# Side-chain replacements in a minibinder against a DjlA N-terminal domain-containing protein

The target is a co-chaperone DjlA N-terminal domain-containing protein from Flavobacteriia.

Target sequence, possibly a single domain of the protein: MKNNDWTREEFLAYVLLYAAHCDYFEDSAELNFILSKVDDKTFHRIHTEVVVDAEDQKLDKIQQYVSENNLSQSEKEAIIRDIKNVFFADGTVDIFEKNLFAVLKKIIG

Starting minibinder, 70 residues: SKALIKRLKFEYERKRHRFIMTGIVIRNLEPFNPGGDEAVLRNIRKLYRGMKKLRAEINILAAILAELLN

All structures and binding effects described here are predicted by computation, not measured in a laboratory.

1. What does Met21→Tyr do to the starting binder? Predicted affinity is far lower. Met21, on the binder's first helix, nestles against target Tyr18, Cys22, Glu55 and Phe96, whereas the tyrosine candidate cannot be placed reliably on the target. A site that suits flexible, nonpolar methionine probably has trouble fitting a rigid ring with a polar tip. The starting design remains the parent sequence, on which the next candidate is built.

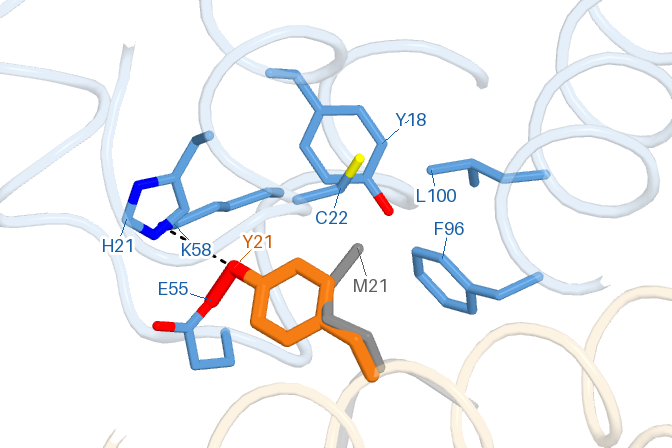
Met21→Tyr, with the old side chain in gray, the new one in orange, and target residues including Tyr18, Cys22, Glu55 and Phe96 in blue. Throughout, dashed lines are the polar contacts of just the one model drawn; the text goes by what most predictions agree on, which may be fewer bonds.

2. How does Val25→Ala, one turn along the same helix, fare? It is predicted to impair binding severely. Val25 lies against target Phe96, Asn99 and Leu100, and with alanine no dependable binding arrangement emerges. Removing valine's branches likely leaves a gap over this largely hydrophobic surface. Valine stays.

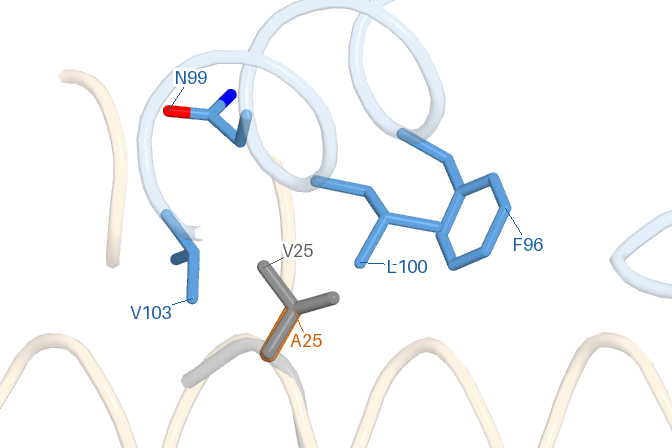
Val25→Ala laid onto the parent's pose, with target Phe96, Asn99, Leu100 and Val103.

3. What follows from Val40→Ile in the binder's second helix? The replacement is predicted to be neutral. Neither side chain keeps up any contact with the target, so the extra carbon presumably has nothing to add to the interface. The parent sequence is unchanged.

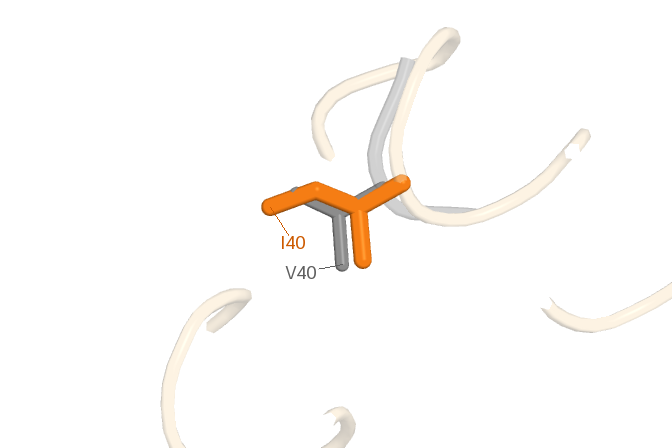
Val40→Ile, with no target residue near enough to be drawn.

4. What is the effect of Asn43→Asp, also in the second helix? It is predicted to improve binding. Asn43 rests on target Asn99 and hydrogen-bonds to it. Aspartate preserves those interactions, adds contact with target Ile95 and forms a salt bridge with target Lys98. Elsewhere, binder Arg14 gains a salt bridge to target Asp23. The likeliest source of the benefit is a negative charge placed beside the lysine with almost no change in shape. This candidate becomes the parent sequence.

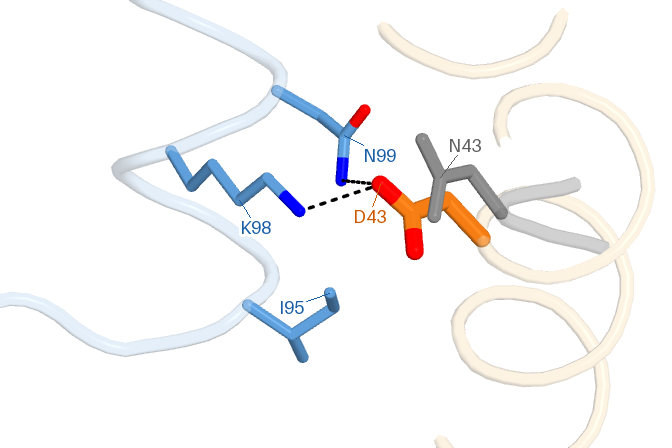
Asn43→Asp beside target Ile95, Lys98 and Asn99.

5. Does Phe32→Gln make a difference? Predicted affinity is about the same. In the parent sequence Phe32, late in the first helix, leans on target Lys106, and glutamine does likewise, which suggests that this contact needs no aromatic ring. Binder Phe10 picks up target Phe25, while binder Arg14 loses its salt bridge to target Asp23. Phe32 is retained.

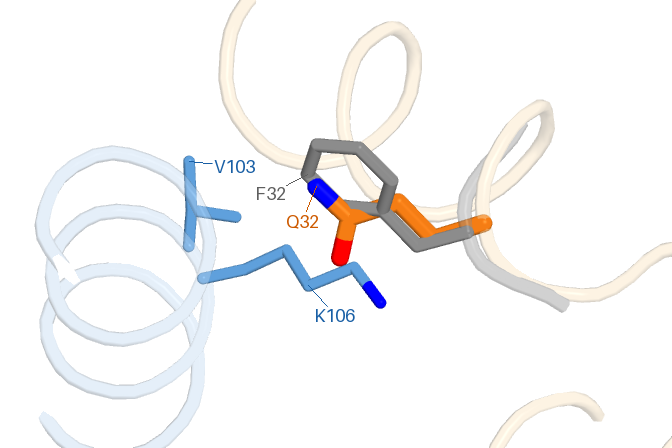
Phe32→Gln near target Val103 and Lys106.

6. How does the design respond to Arg18→Phe in the first helix? The replacement is predicted to be strongly deleterious. Arg18 forms salt bridges with target Asp23 and Asp94 and lies along target Phe96. Phenylalanine still touches Asp23 and Phe96 but offers the acidic groups no positive charge, which probably explains the drop. The bridge from binder Arg14 to target Asp23 also disappears, though candidate 5 loses that without evident cost. Arg18 stays.

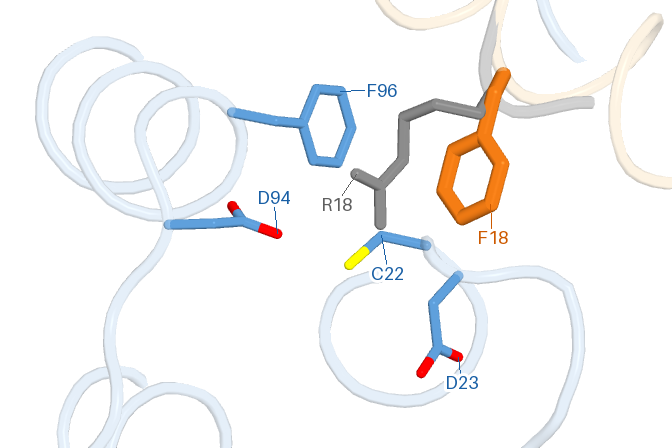
Arg18→Phe among target Cys22, Asp23, Asp94 and Phe96.

7. What happens with Phe10→Leu? Predicted binding hardly moves. Phe10, early in the first helix, touches target Tyr24 in the parent sequence, and leucine touches the neighboring Phe25 instead. One nonpolar contact with this aromatic target loop seems about as useful as the other. The replacement is not carried forward.

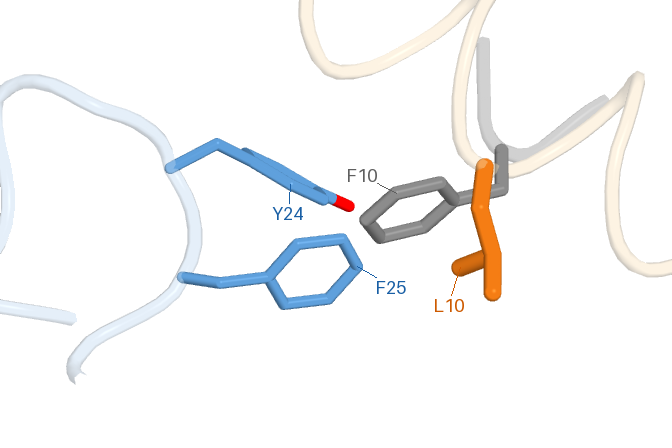
Phe10→Leu next to target Tyr24 and Phe25.

8. Where does His17→Phe leave the design? It is level with the parent sequence in predicted affinity. His17, in the first helix, hydrogen-bonds to the backbone of target His21 and Cys22 and sits against Tyr24. Phenylalanine cannot make those bonds, but its ring meets target His21, Cys22, Tyr24 and Glu55. The broader packing may make up for the missing polar interactions. Histidine is kept.

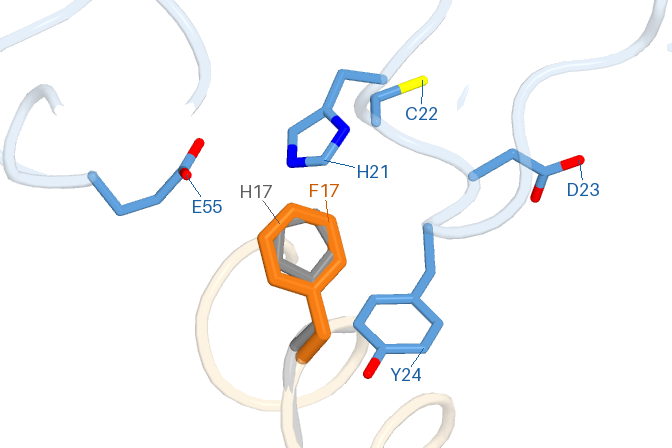
His17→Phe with target His21, Cys22, Asp23, Tyr24 and Glu55.

9. What comes of Leu47→Ala in the second helix? It is predicted to diminish binding sharply. Leu47 covers target Ile95, Phe96 and Asn99, and the alanine candidate yields no trustworthy model of the complex. A lone methyl group is probably too short to reach this patch, part of which binder Met21 and Val25 also use. Leucine remains.

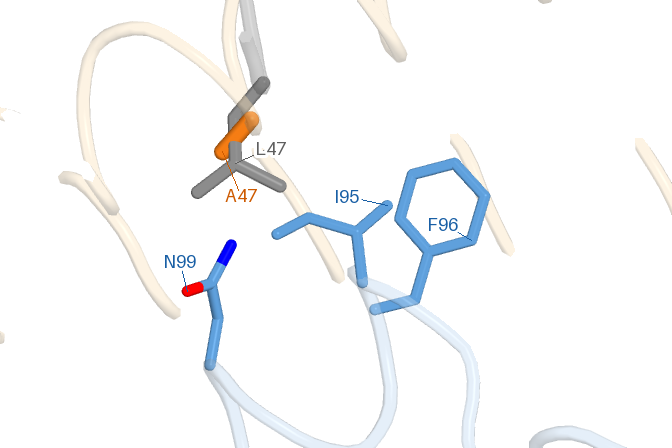
Leu47→Ala opposite target Ile95, Phe96 and Asn99.

10. How does the neighboring replacement Lys46→Arg compare with the parent sequence? It is predicted to be neutral. Both side chains rest against target Ile95, and neither forms a salt bridge with the target. The contact plausibly relies on the hydrocarbon stem they share, so the different charged tip matters little. Lys46 stays.

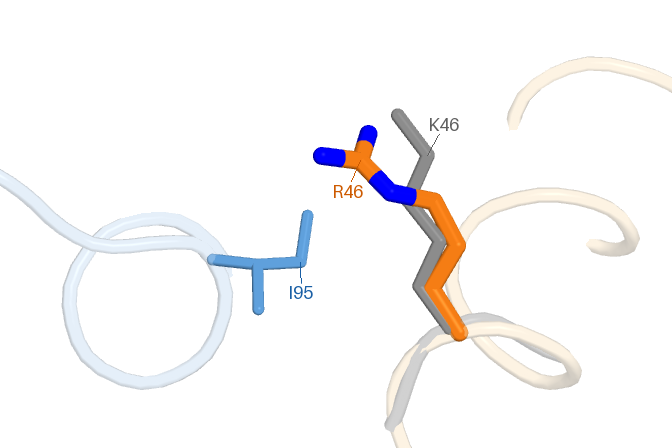
Lys46→Arg alongside target Ile95.

11. What does Asn28→Trp do in the first helix? It is predicted to boost binding. Asn28 reaches only target Val103. Tryptophan holds that contact and extends to target Leu59, Asp60, Gln63 and Ile107, so its broad ring appears to cover helical surface that the small amide leaves unused. Binder Phe32 also gains contact with target Ile107, while the salt bridge between binder Arg14 and target Asp23 is lost. The parent sequence now carries both Trp28 and Asp43.

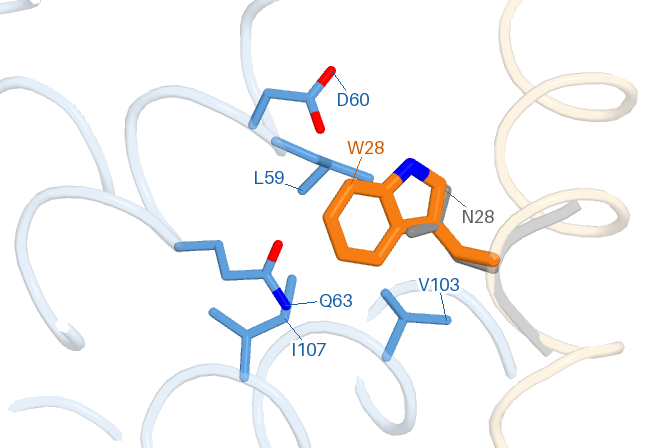
Asn28→Trp with target Leu59, Asp60, Gln63, Val103 and Ile107.

12. Does Glu13→Asn alter the picture? Predicted affinity is essentially unchanged. Glu13, in the first helix, touches target Tyr24, and the shorter, uncharged asparagine does too, so the negative charge seems dispensable. Binder Phe32 loses its contact with target Ile107 without apparent penalty. Glutamate is retained.

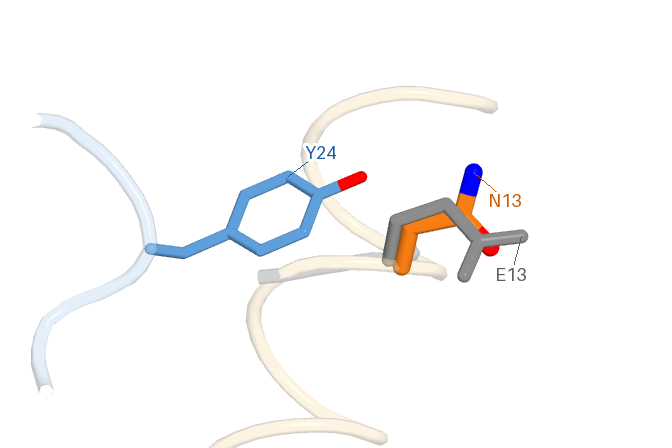
Glu13→Asn beside target Tyr24.

13. What about Glu13→Tyr at the same position? This candidate is neither superior nor inferior by the score. Tyrosine takes over the contact with target Tyr24 and finds no further partner. With acidic, amide and aromatic side chains faring alike, the position appears to ask little of its chemistry. The parent sequence stands.

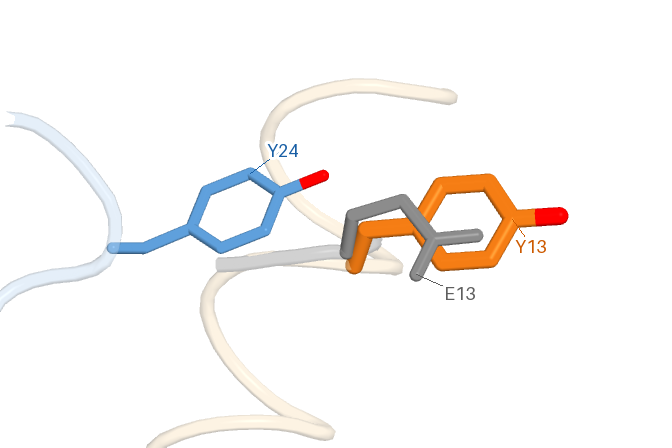
Glu13→Tyr beside target Tyr24.

14. How does Phe10→Lys turn out? It has no clear effect on predicted binding. In the current parent sequence Phe10 spans target Tyr24 and Phe25. Lysine keeps only Phe25, and binder Arg14 also parts from Tyr24. Together with the leucine result, this suggests that the details of packing on these target rings count for little. Phe10 stays.

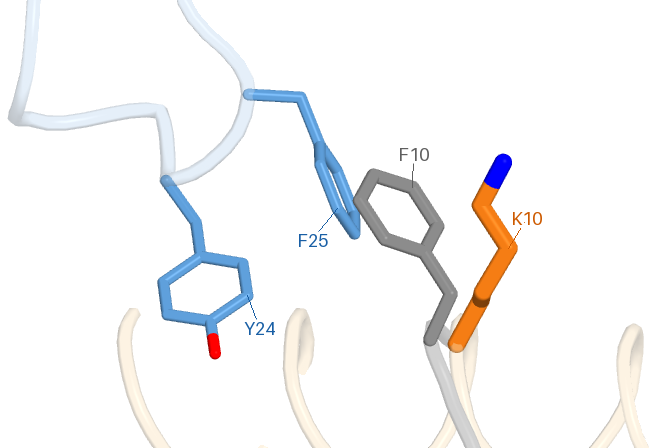
Phe10→Lys near target Tyr24 and Phe25.

15. What results from Arg42→Lys in the second helix? The exchange is predicted to be neutral. Neither residue has a lasting contact with the target, and the charge is conserved. Binder His17 loses its hydrogen bond to the backbone of target Cys22, a shift that the contacts at position 42 do not explain. Arginine is kept.

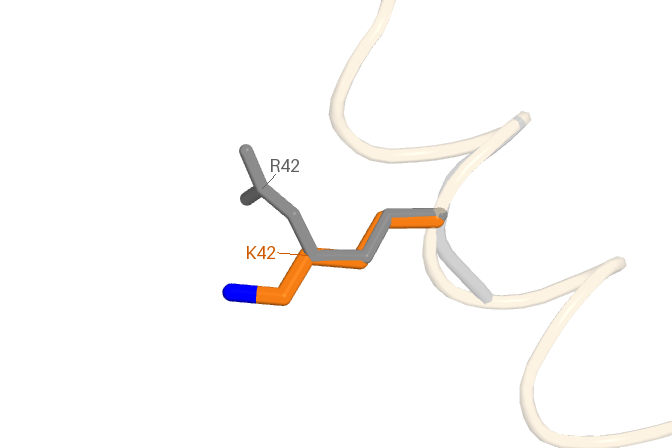
Arg42→Lys, with no target residue close enough to appear.

16. How does Ile20→Arg in the first helix fare? Predicted affinity stays about where it is. Ile20 lies against target Glu55, and so does arginine. Although the opposite charges could in principle pair, no salt bridge appears in the model, which may be why nothing is gained. The replacement is not adopted.

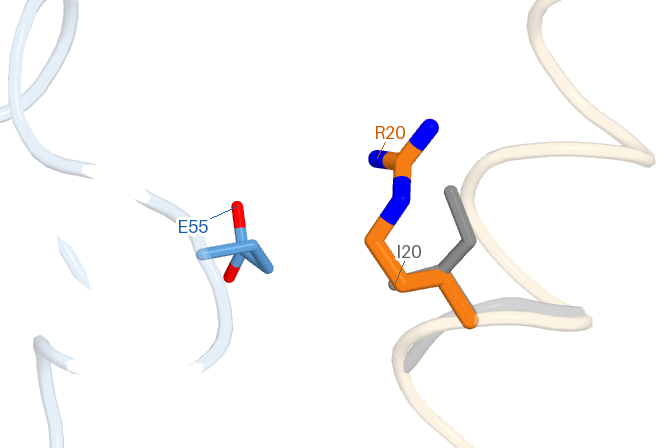
Ile20→Arg next to target Glu55.

The best design overall is Asn28→Trp/Asn43→Asp. Its predicted affinity is far higher than that of the starting binder, and its interface is modelled with confidence.

Final sequence: SKALIKRLKFEYERKRHRFIMTGIVIRWLEPFNPGGDEAVLRDIRKLYRGMKKLRAEINILAAILAELLN

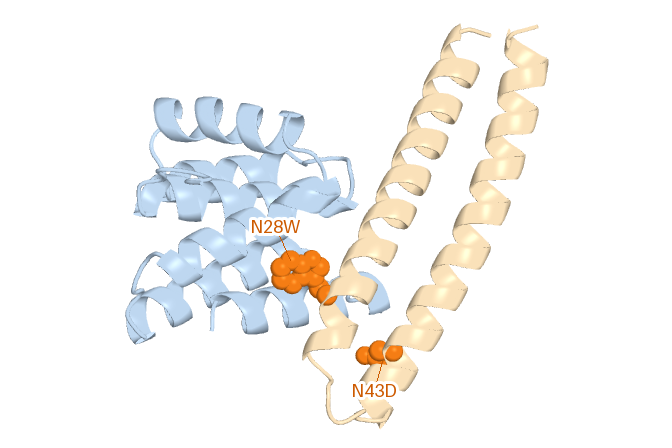
The whole final complex, with the target in pale blue, the binder in pale orange, and the Asn28→Trp/Asn43→Asp side chains as orange spheres.

Against this target, the predictions favor a binder that fits nonpolar side chains closely around target Phe96 and its neighbors. Binder Met21, Val25 and Leu47 fill that role, with a flexible chain at 21 and branched aliphatic bulk at 25 and 47. A large aromatic residue, tryptophan, is favored at binder position 28, where it extends the interface from target Val103 toward Leu59, Gln63 and Ile107.

The predictions also favor complementary charges beside this core: positive Arg18 on the binder facing target Asp23 and Asp94, and negative Asp43 facing target Lys98 while keeping the hydrogen bond to Asn99. The changes to avoid are trimming binder position 25 or 47 to alanine, putting a bulky tyrosine at 21, and trading the charge at 18 for a nonpolar ring.

Binder positions 10, 13, 17, 20, 32 and 46 touch the target but accept the replacements tried without clear predicted gain or loss, and positions 40 and 42, which lack steady contact, tolerate conservative exchanges.